A single acidic residue, a glutamate, stands beside a run of leucines at this site on shikimate kinase from Planctomycetota. The site spans two helices, adjoining loops and the edge of a strand.

Target sequence: MPTLPLRRHIILMGLRASGKSTLGAETALLLGVPFVDLDDRTRAILGDPTVAKAFERVGEPGFRAAESTALAEALAQPPQVIALGGGTPTAPRAADALAAARRESRALLVFLDLPLELLAERLAAHQGDRPSLTGRGVVEEIEDVARMRRPLYAALAELRFFEPLRATALVSIITSQVGSDSSSTRG

Starting 63-residue minibinder: EIEIISDEELRKIMKKHPEYFKKRYKVLKGNGKITEDQFFKLFKKLLNDHGPEAILTLIALLA

Structure prediction before any mutation:
């Protein structure tokens, strides 16, 4: 069966530790398209080695402006896989661009909506000594961010997953949706 | 981990679907980020992490 070209950007959204970058990179590899980590592109535009240093230098408004530029540049390319930064949908320009891309069938927006306990576990495992706070404190910090951001992700998303998603499953969903707008996971 | 593809098996699959792998390598190589050896290891890890049979079935569909 001949391969169909990717018709829409695949956009992955989710909180920190949701696995957006790993899933995105693996999905892009399987599909044969570029992978863009939006935080990396934003840092490249700003010339900073980390997101934290970028925030210190230009503030959140400066970071969100550069992020909107990075998003616009990524969306102007042929279809590819894009992992958003955790805060990308909080900026109105970025949110509007994502909504327009979805409405115009230029992007498939996927929300990796993992349980907070799993995210806290992953953050503790990746941060080494960062879990010096109580387990309750880590969960509370993530819960505050989730309360603010989950509604924004949900409003944009076409697909929403509540458990870890494998790249093989995502590719299968993408290739089965050629020519139709399926949302079985929206229920 | 139990389902691990050997180097020889992966090379056979790459020969069976040369345009599939050439396209993926070209995409990654385009930024000067990866050697042929690194690409081979990356794809081997992908197959082993997800189960070689599942990935191989998908490659056959996409090729």
């Amino acid at each position: 069966m001949p391969t169909l070209p990717l018709r829409r950007h695949i956009i992955l959204m989710g909180l920190r530790a949701s696995g957006k970058s790993t899933l995105g990179a693996e999905t892009a590899l399987l599909l044969g398209v570029p992978f863009v980590d939006l935080d990396d592109r934003t840092r490249a535009i700003l010339g900073d080695p980390t997101v934290a240093k970028a925030f210190e230098r230009v503030g959140e408004p400066g970071f969100r402006a550069a992020e909107s530029t990075a998003l616009a540049e990524a969306l102007a390319q042929p279809p590819q896989v894009i992992a958003l930064g955790g805060g990308t949908p909080t900026a109105p320009r970025a949110a509007d661009a994502l909504a327009a891309a979805r409405r115009e069938s230029r992007a498939l927006l996927v929300f990796l909506d993992l349980p907070l306990e799993l995210l806290a576990e992953r953050l503790a495992a990746h941060q080494g000594d960062r879990p010096s706070l109580t387990g309750r404190g880590v969960v509370e910090e993530i819960e505050d961010v989730a309360r603010m951001r989950r509604p924004l992700y949900a409003a944009l998303a076409e697909l929403r997953f509540f458990e870890p998603l494998r790249a093989t499953a995502l590719v299968s969903i993408i290739t089965s949706q050629v020519g139709s707008d399926s949302s079985s996971t929206r229920g | 981990e139990i389902e691990i593809i050997s180097d020889e098996e992966l090379r056979k699959i790459m020969k069976k679907h040369p345009e599939y792998f050439k396209k993926r390598y070209k995409v990654l190589k385009g930024n000067g980020k990866i050697t042929e050896d690194q690409f081979f290891k990356l794809f081997k890890k992908l197959l082993n992490d997800h189960g070689p049979e599942a990935i191989l079935t998908l490659i056959a569909l996409l090729a």

Every structure here is computed, and each verdict on binding comes from rating a modelled interface, with nothing measured.

At the start, binder helix 2 lies along target residues 29 to 34, helix 3 faces target Glu26, Leu29 and Arg166, and helix 4 covers target Leu30, Thr168 and Val171. Each round mutates the best design so far and is compared with it. Residues belong to the binder unless marked as the target's.

## Round 1

What does Leu28Ser/His50Leu do?

Prediction: Binding is greatly reduced, and the starting design stays. Leu28 rests against target Leu29, and His50 hydrogen-bonds to target Glu26 and Arg166. The variant cannot be placed reliably, so its contacts are unknown. Serine offers less hydrophobic surface and a leucine side chain cannot hydrogen-bond, so either could be responsible.

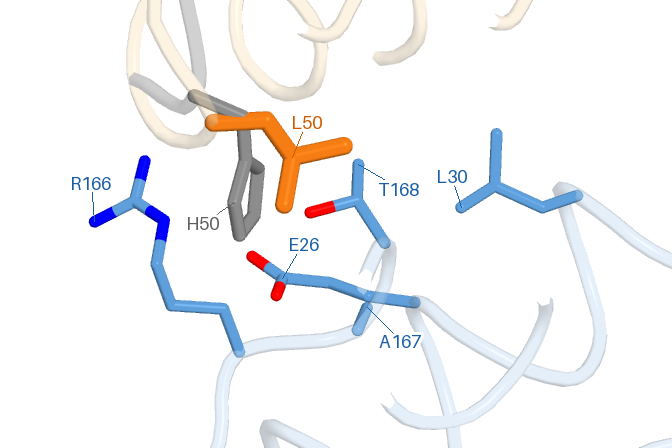
His50Leu overlaid on the earlier design's pose near target Glu26 and Arg166, with the old side chain gray, the new one orange and target residues blue. Dashes in these pictures mark polar contacts in a single prediction; the text goes by what most predictions agree on, which may be fewer bonds.

## Round 2

How does Asn31Gln/His50Asn fare?

Prediction: The effect is positive, and both mutations carry forward. Asn31 has no stable partner, whereas the longer Gln31 reaches target Pro34 and hydrogen-bonds to the backbone of target Phe35. Asn50 still bonds to target Glu26 and Arg166, the latter through backbone, and adds the backbone of target Ala167. Asp49 loses its bond to target Arg166. Either new amide may supply the gain.

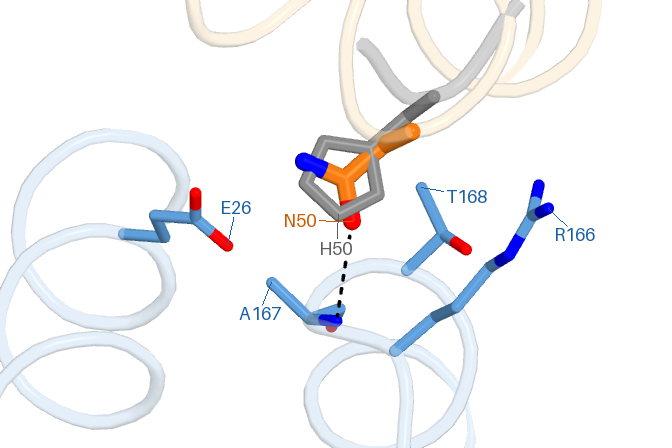
His50Asn with target Glu26, Arg166, Ala167 and Thr168.

## Round 3

What follows from Lys23Arg/Gln31Tyr?

Prediction: The variant is far less likely to bind, by the model, and is dropped. Arg23 hydrogen-bonds to the backbone of target Gly32, which lysine simply leans on. Tyr31 keeps the bond to target Phe35 and lies against that residue, but leaves target Pro34. These contacts do not explain so large a fall.

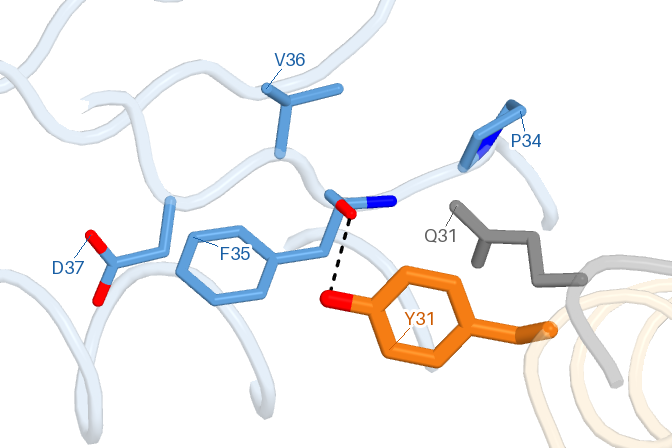
Gln31Tyr with target Pro34, Phe35, Val36 and Asp37.

## Round 4

What about Lys23Arg/Asp49Arg/Ile55Val?

Prediction: Binding is improved, and all three mutations are kept. Asp49 puts a negative charge near target Glu26, and Arg49 turns that likely repulsion into a salt bridge. Arg23 again bonds to target Gly32, while the smaller Val55 keeps target Thr168 but leaves target Leu30. The charge reversal is a plausible cause, though it is not tested alone. Arg23's presence here also casts suspicion on Tyr31 in round 3.

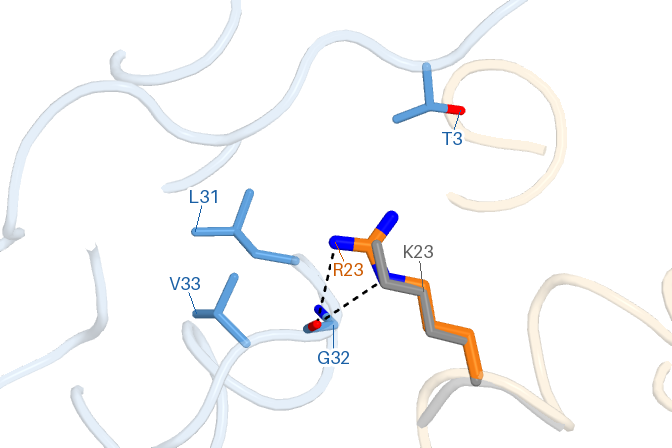
Lys23Arg with target Thr3, Leu31, Gly32 and Val33.

## Round 5

How does the design respond to Arg24His/Arg49Asn?

Prediction: The effect is strongly negative, so the round 4 design stays. Arg24 hydrogen-bonds to the backbone of target Leu29, Leu30 and Leu31 at a helix end, where free carbonyls generally welcome a positive donor. His24 bonds to target Leu29, Leu30 and Gly32 instead, and Asn49 reduces the salt bridge with target Glu26 to a hydrogen bond. Losing positive charge at either place may matter.

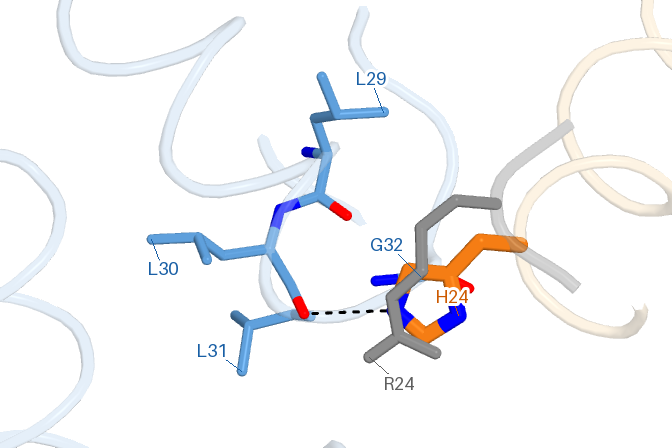
Arg24His with target Leu29, Leu30, Leu31 and Gly32.

## Round 6

What is the effect of Leu28Glu/Phe43Tyr/Leu46His?

Prediction: The trio is severely damaging and is discarded. All three original residues nestle around target Leu29, with Leu46 also meeting target Glu26 and Leu30. The model finds no dependable arrangement for the variant. Adding charged and polar groups to this hydrophobic cluster is a likely cause.

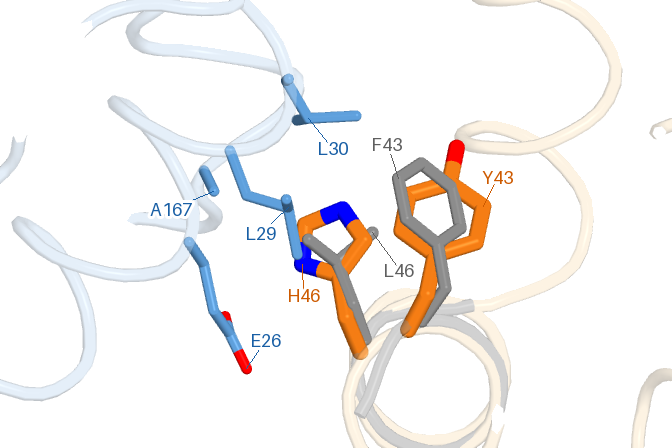
Leu46His and Phe43Tyr overlaid on the earlier design's pose, with target Glu26, Leu29, Leu30 and Ala167.

## Round 7

Where does Arg23Lys/Leu46Ala lead?

Prediction: Binding is essentially unchanged, and neither mutation is adopted. Lys23 only grazes target Gly32, giving up the hydrogen bond. Ala46 keeps target Glu26 but no longer reaches target Leu29 or Leu30. Leu28 also loses target Leu29, while Ala54 gains target Thr168. Neither arginine at 23 nor a large side chain at 46 appears essential.

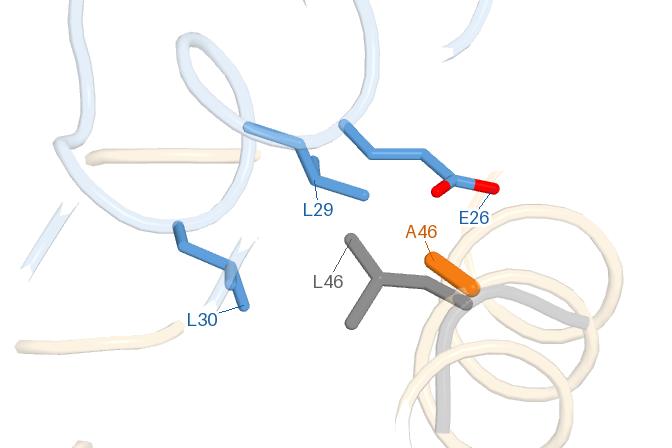
Leu46Ala with target Glu26, Leu29 and Leu30.

## Round 8

How does Tyr20Val/Arg24Ser fare?

Prediction: The model makes this variant much less likely to bind, and it is set aside. Tyr20 hydrogen-bonds to the backbone of target Leu30, whereas Val20 has no lasting contact. The short Ser24 retains only the backbone bond to target Leu29. Ala54 meets target Thr168, but weaker bonding to the helix end probably outweighs that.

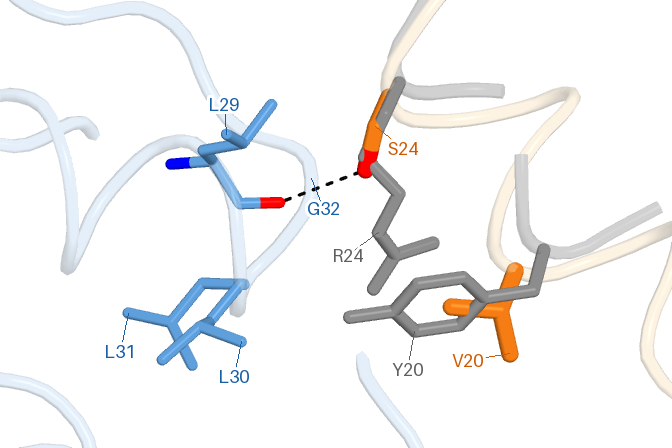
Arg24Ser and Tyr20Val with target Leu29, Leu30, Leu31 and Gly32.

## Round 9

What does Lys33Tyr/Leu62Trp do?

Prediction: Binding is reduced, so neither mutation is kept. In a binder loop, Lys33 brushes target Phe35, while Tyr33 finds no regular partner. Leu62 lightly touches target Thr3, Leu30, Val171 and Thr175, whereas Trp62 settles against target Pro2 and Thr3. Ala54 again gains target Thr168. The contacts offer no clear reason for the decline.

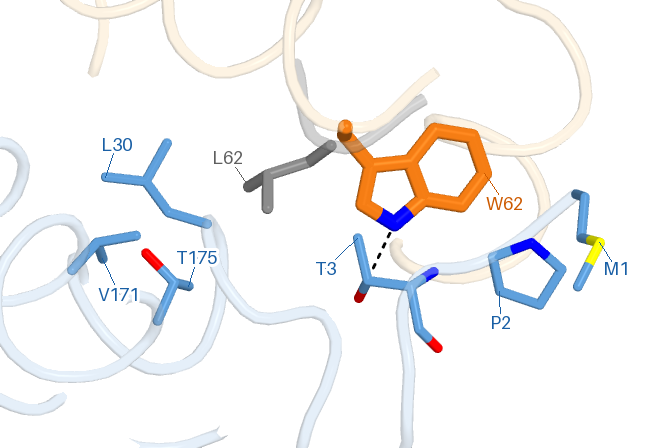
Leu62Trp with target Pro2, Thr3, Leu30, Val171 and Thr175.

## Round 10

What about Leu46Ile/Leu58Tyr?

Prediction: The effect is sharply negative, and the pair is dropped. Ile46 keeps target Glu26 and Leu29 but loses target Leu30. Tyr58 keeps target Val171, leaves target Thr168 to Ala54, and lies against target Leu30, hydrogen-bonding to its backbone. Since alanine is tolerated at 46, the lost contact there seems an unlikely cause. The ring at 58 or isoleucine's branching at 46 may fit poorly.

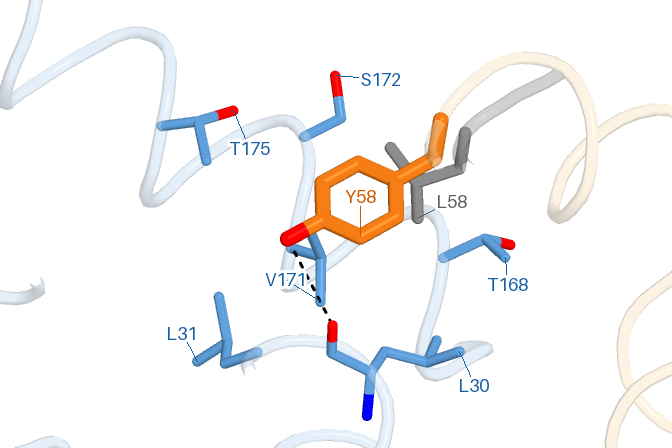
Leu58Tyr with target Leu30, Thr168, Val171 and Thr175.

## Round 11

What follows from Arg23Ala/Leu58Phe?

Prediction: The pair is damaging, and the round 4 design remains. Ala23 loses the bond to target Gly32 and just skims target Pro2 and Thr3, while Arg24 gains a bond to the backbone of target Pro2. Like tyrosine, Phe58 trades target Thr168 for Leu30 and keeps Val171. This suggests that rings suit position 58 poorly, although Ala23 may contribute.

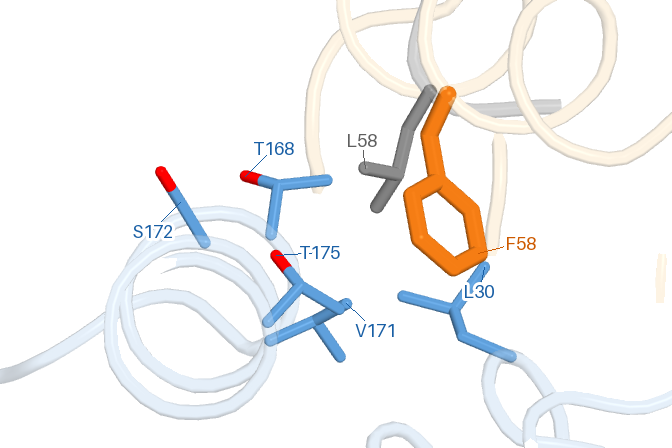
Leu58Phe with target Leu30, Thr168, Val171 and Thr175.

## Round 12

How does the design respond to Arg24Asn/Val27Ile/Gln31Leu?

Prediction: Binding is heavily reduced, and none is retained. Asn24 touches target Leu29 but makes none of arginine's backbone bonds. Ile27 covers target Val33 and Pro34 as valine does, and Leu31 loses target Pro34 and Phe35. Contacts also shift along helix 4, with Thr57 and Leu61 engaging the target in place of Val55 and Leu58. The lost hydrogen bonds may let the binder slip.

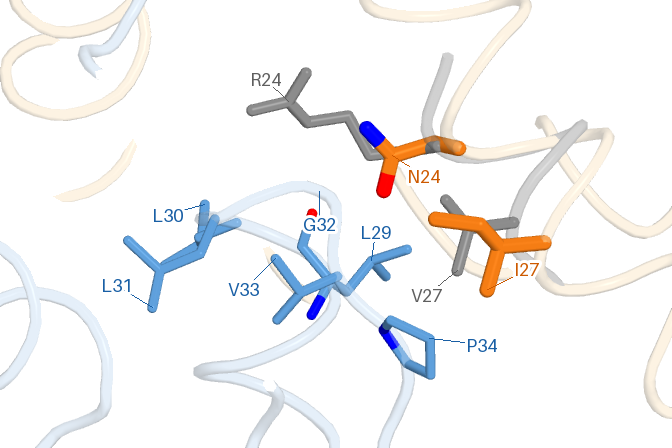
Arg24Asn and Val27Ile with target residues Leu29 through Pro34.

## Round 13

What is the effect of Val27Leu/Val55Thr?

Prediction: The pair is tolerated, with no clear gain, and is not carried forward. Leu27 adds target Gly32 to valine's contacts, and Thr55, similar in shape to valine, still meets target Thr168. Gln31 loses target Pro34 and Phe35, so those contacts seem dispensable here.

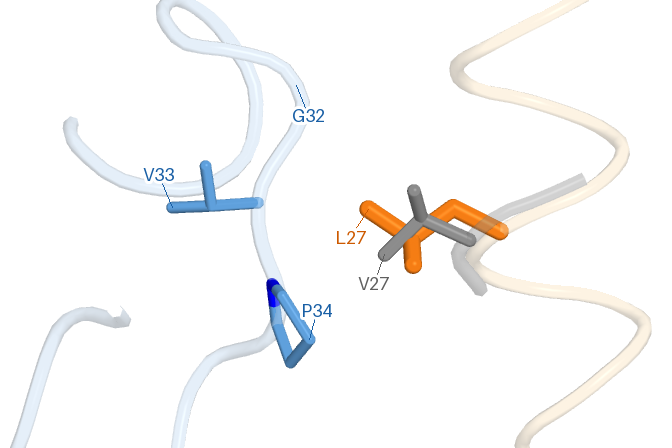
Val27Leu with target Gly32, Val33 and Pro34.

## Round 14

Where does Val27Phe/Phe43Leu/Gly51Glu lead?

Prediction: The effect is strongly negative, and the variant is discarded. Phe27 spreads from target Val33 and Pro34 onto Gly32, Leu43 still meets target Leu29, and Glu51 presses on target Arg166, which the loop glycine hardly reaches. Ala54 gains target Thr168. However, Arg23 and Asn50 lose their bonds to target Gly32 and Arg166 respectively, and Leu28 leaves target Leu29. Added bulk or a stiffer loop may disturb the fit.

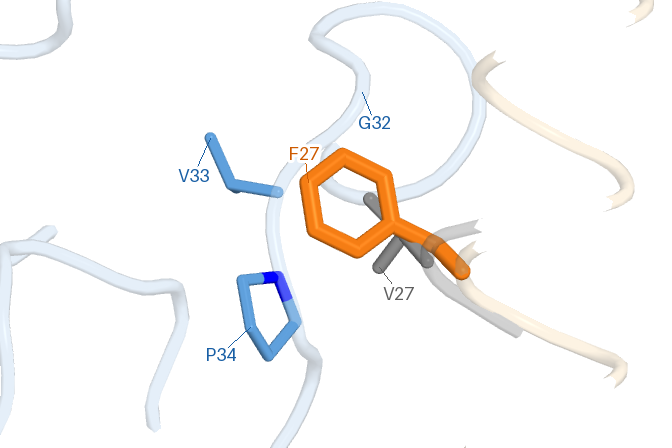
Val27Phe with target Gly32, Val33 and Pro34.

## Round 15

How does Leu42Ile/Leu58Ile fare?

Prediction: The pair is advantageous and is adopted. Ile42 has only slight contact with target Leu29, less than leucine has. Ile58 reaches target Leu30 while keeping both Thr168 and Val171, which neither aromatic replacement does. Ala54 gains target Thr168, and Leu62 gains target Leu31. A snugger fit of helix 4 may explain the gain, though neither mutation is isolated.

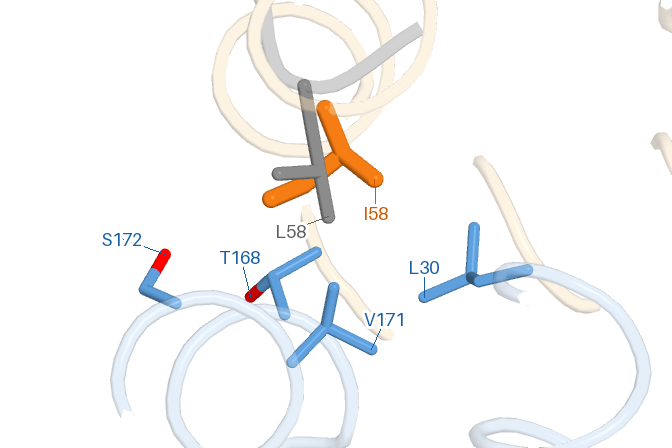
Leu58Ile with target Leu30, Thr168, Val171 and Ser172.

## What the target favors

The best design overall is that of round 15, carrying Lys23Arg/Asn31Gln/Leu42Ile/Asp49Arg/His50Asn/Ile55Val/Leu58Ile. Its modelled interface is confident, and its predicted binding is far better than the starting design's.

Final sequence: EIEIISDEELRKIMKKHPEYFKRRYKVLKGQGKITEDQFFKIFKKLLNRNGPEAVLTIIALLA

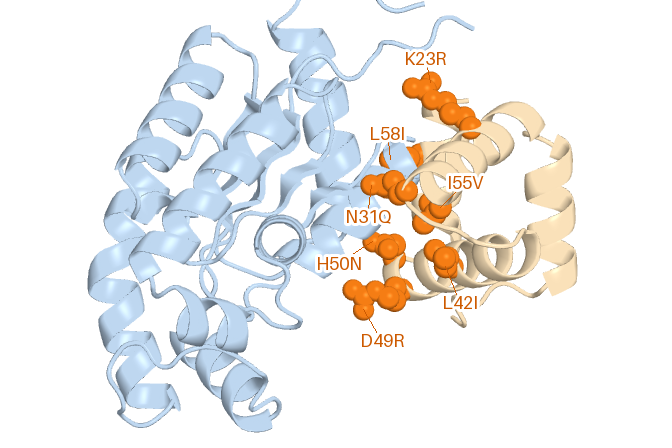
The final complex, with the target pale blue, the binder pale orange and side chains that differ from the start as orange spheres.

The predictions favor long hydrogen-bond donors, Arg24 and Tyr20, against the backbone around target Leu30. Every variant replacing Arg24 falls steeply, though always alongside other mutations. Near target Glu26 they favor a positive residue at 49 and a small polar amide at 50.

Hydrophobic contact carries much of the rest: Leu28, Phe43 and Leu46 around target Leu29, a modest aliphatic residue at 27 over target Val33 and Pro34, and isoleucine at 58 among target Leu30, Thr168 and Val171. Glutamine suits 31, and positions 23, 46 and 55 allow some variation.

The predictions argue against negative charge facing target Glu26, polar groups in the cluster around target Leu29, shorter side chains at 24 and aromatic rings at 58. Rings at 27, 31 and 62 also appear only in poorer variants, although their individual effects remain uncertain.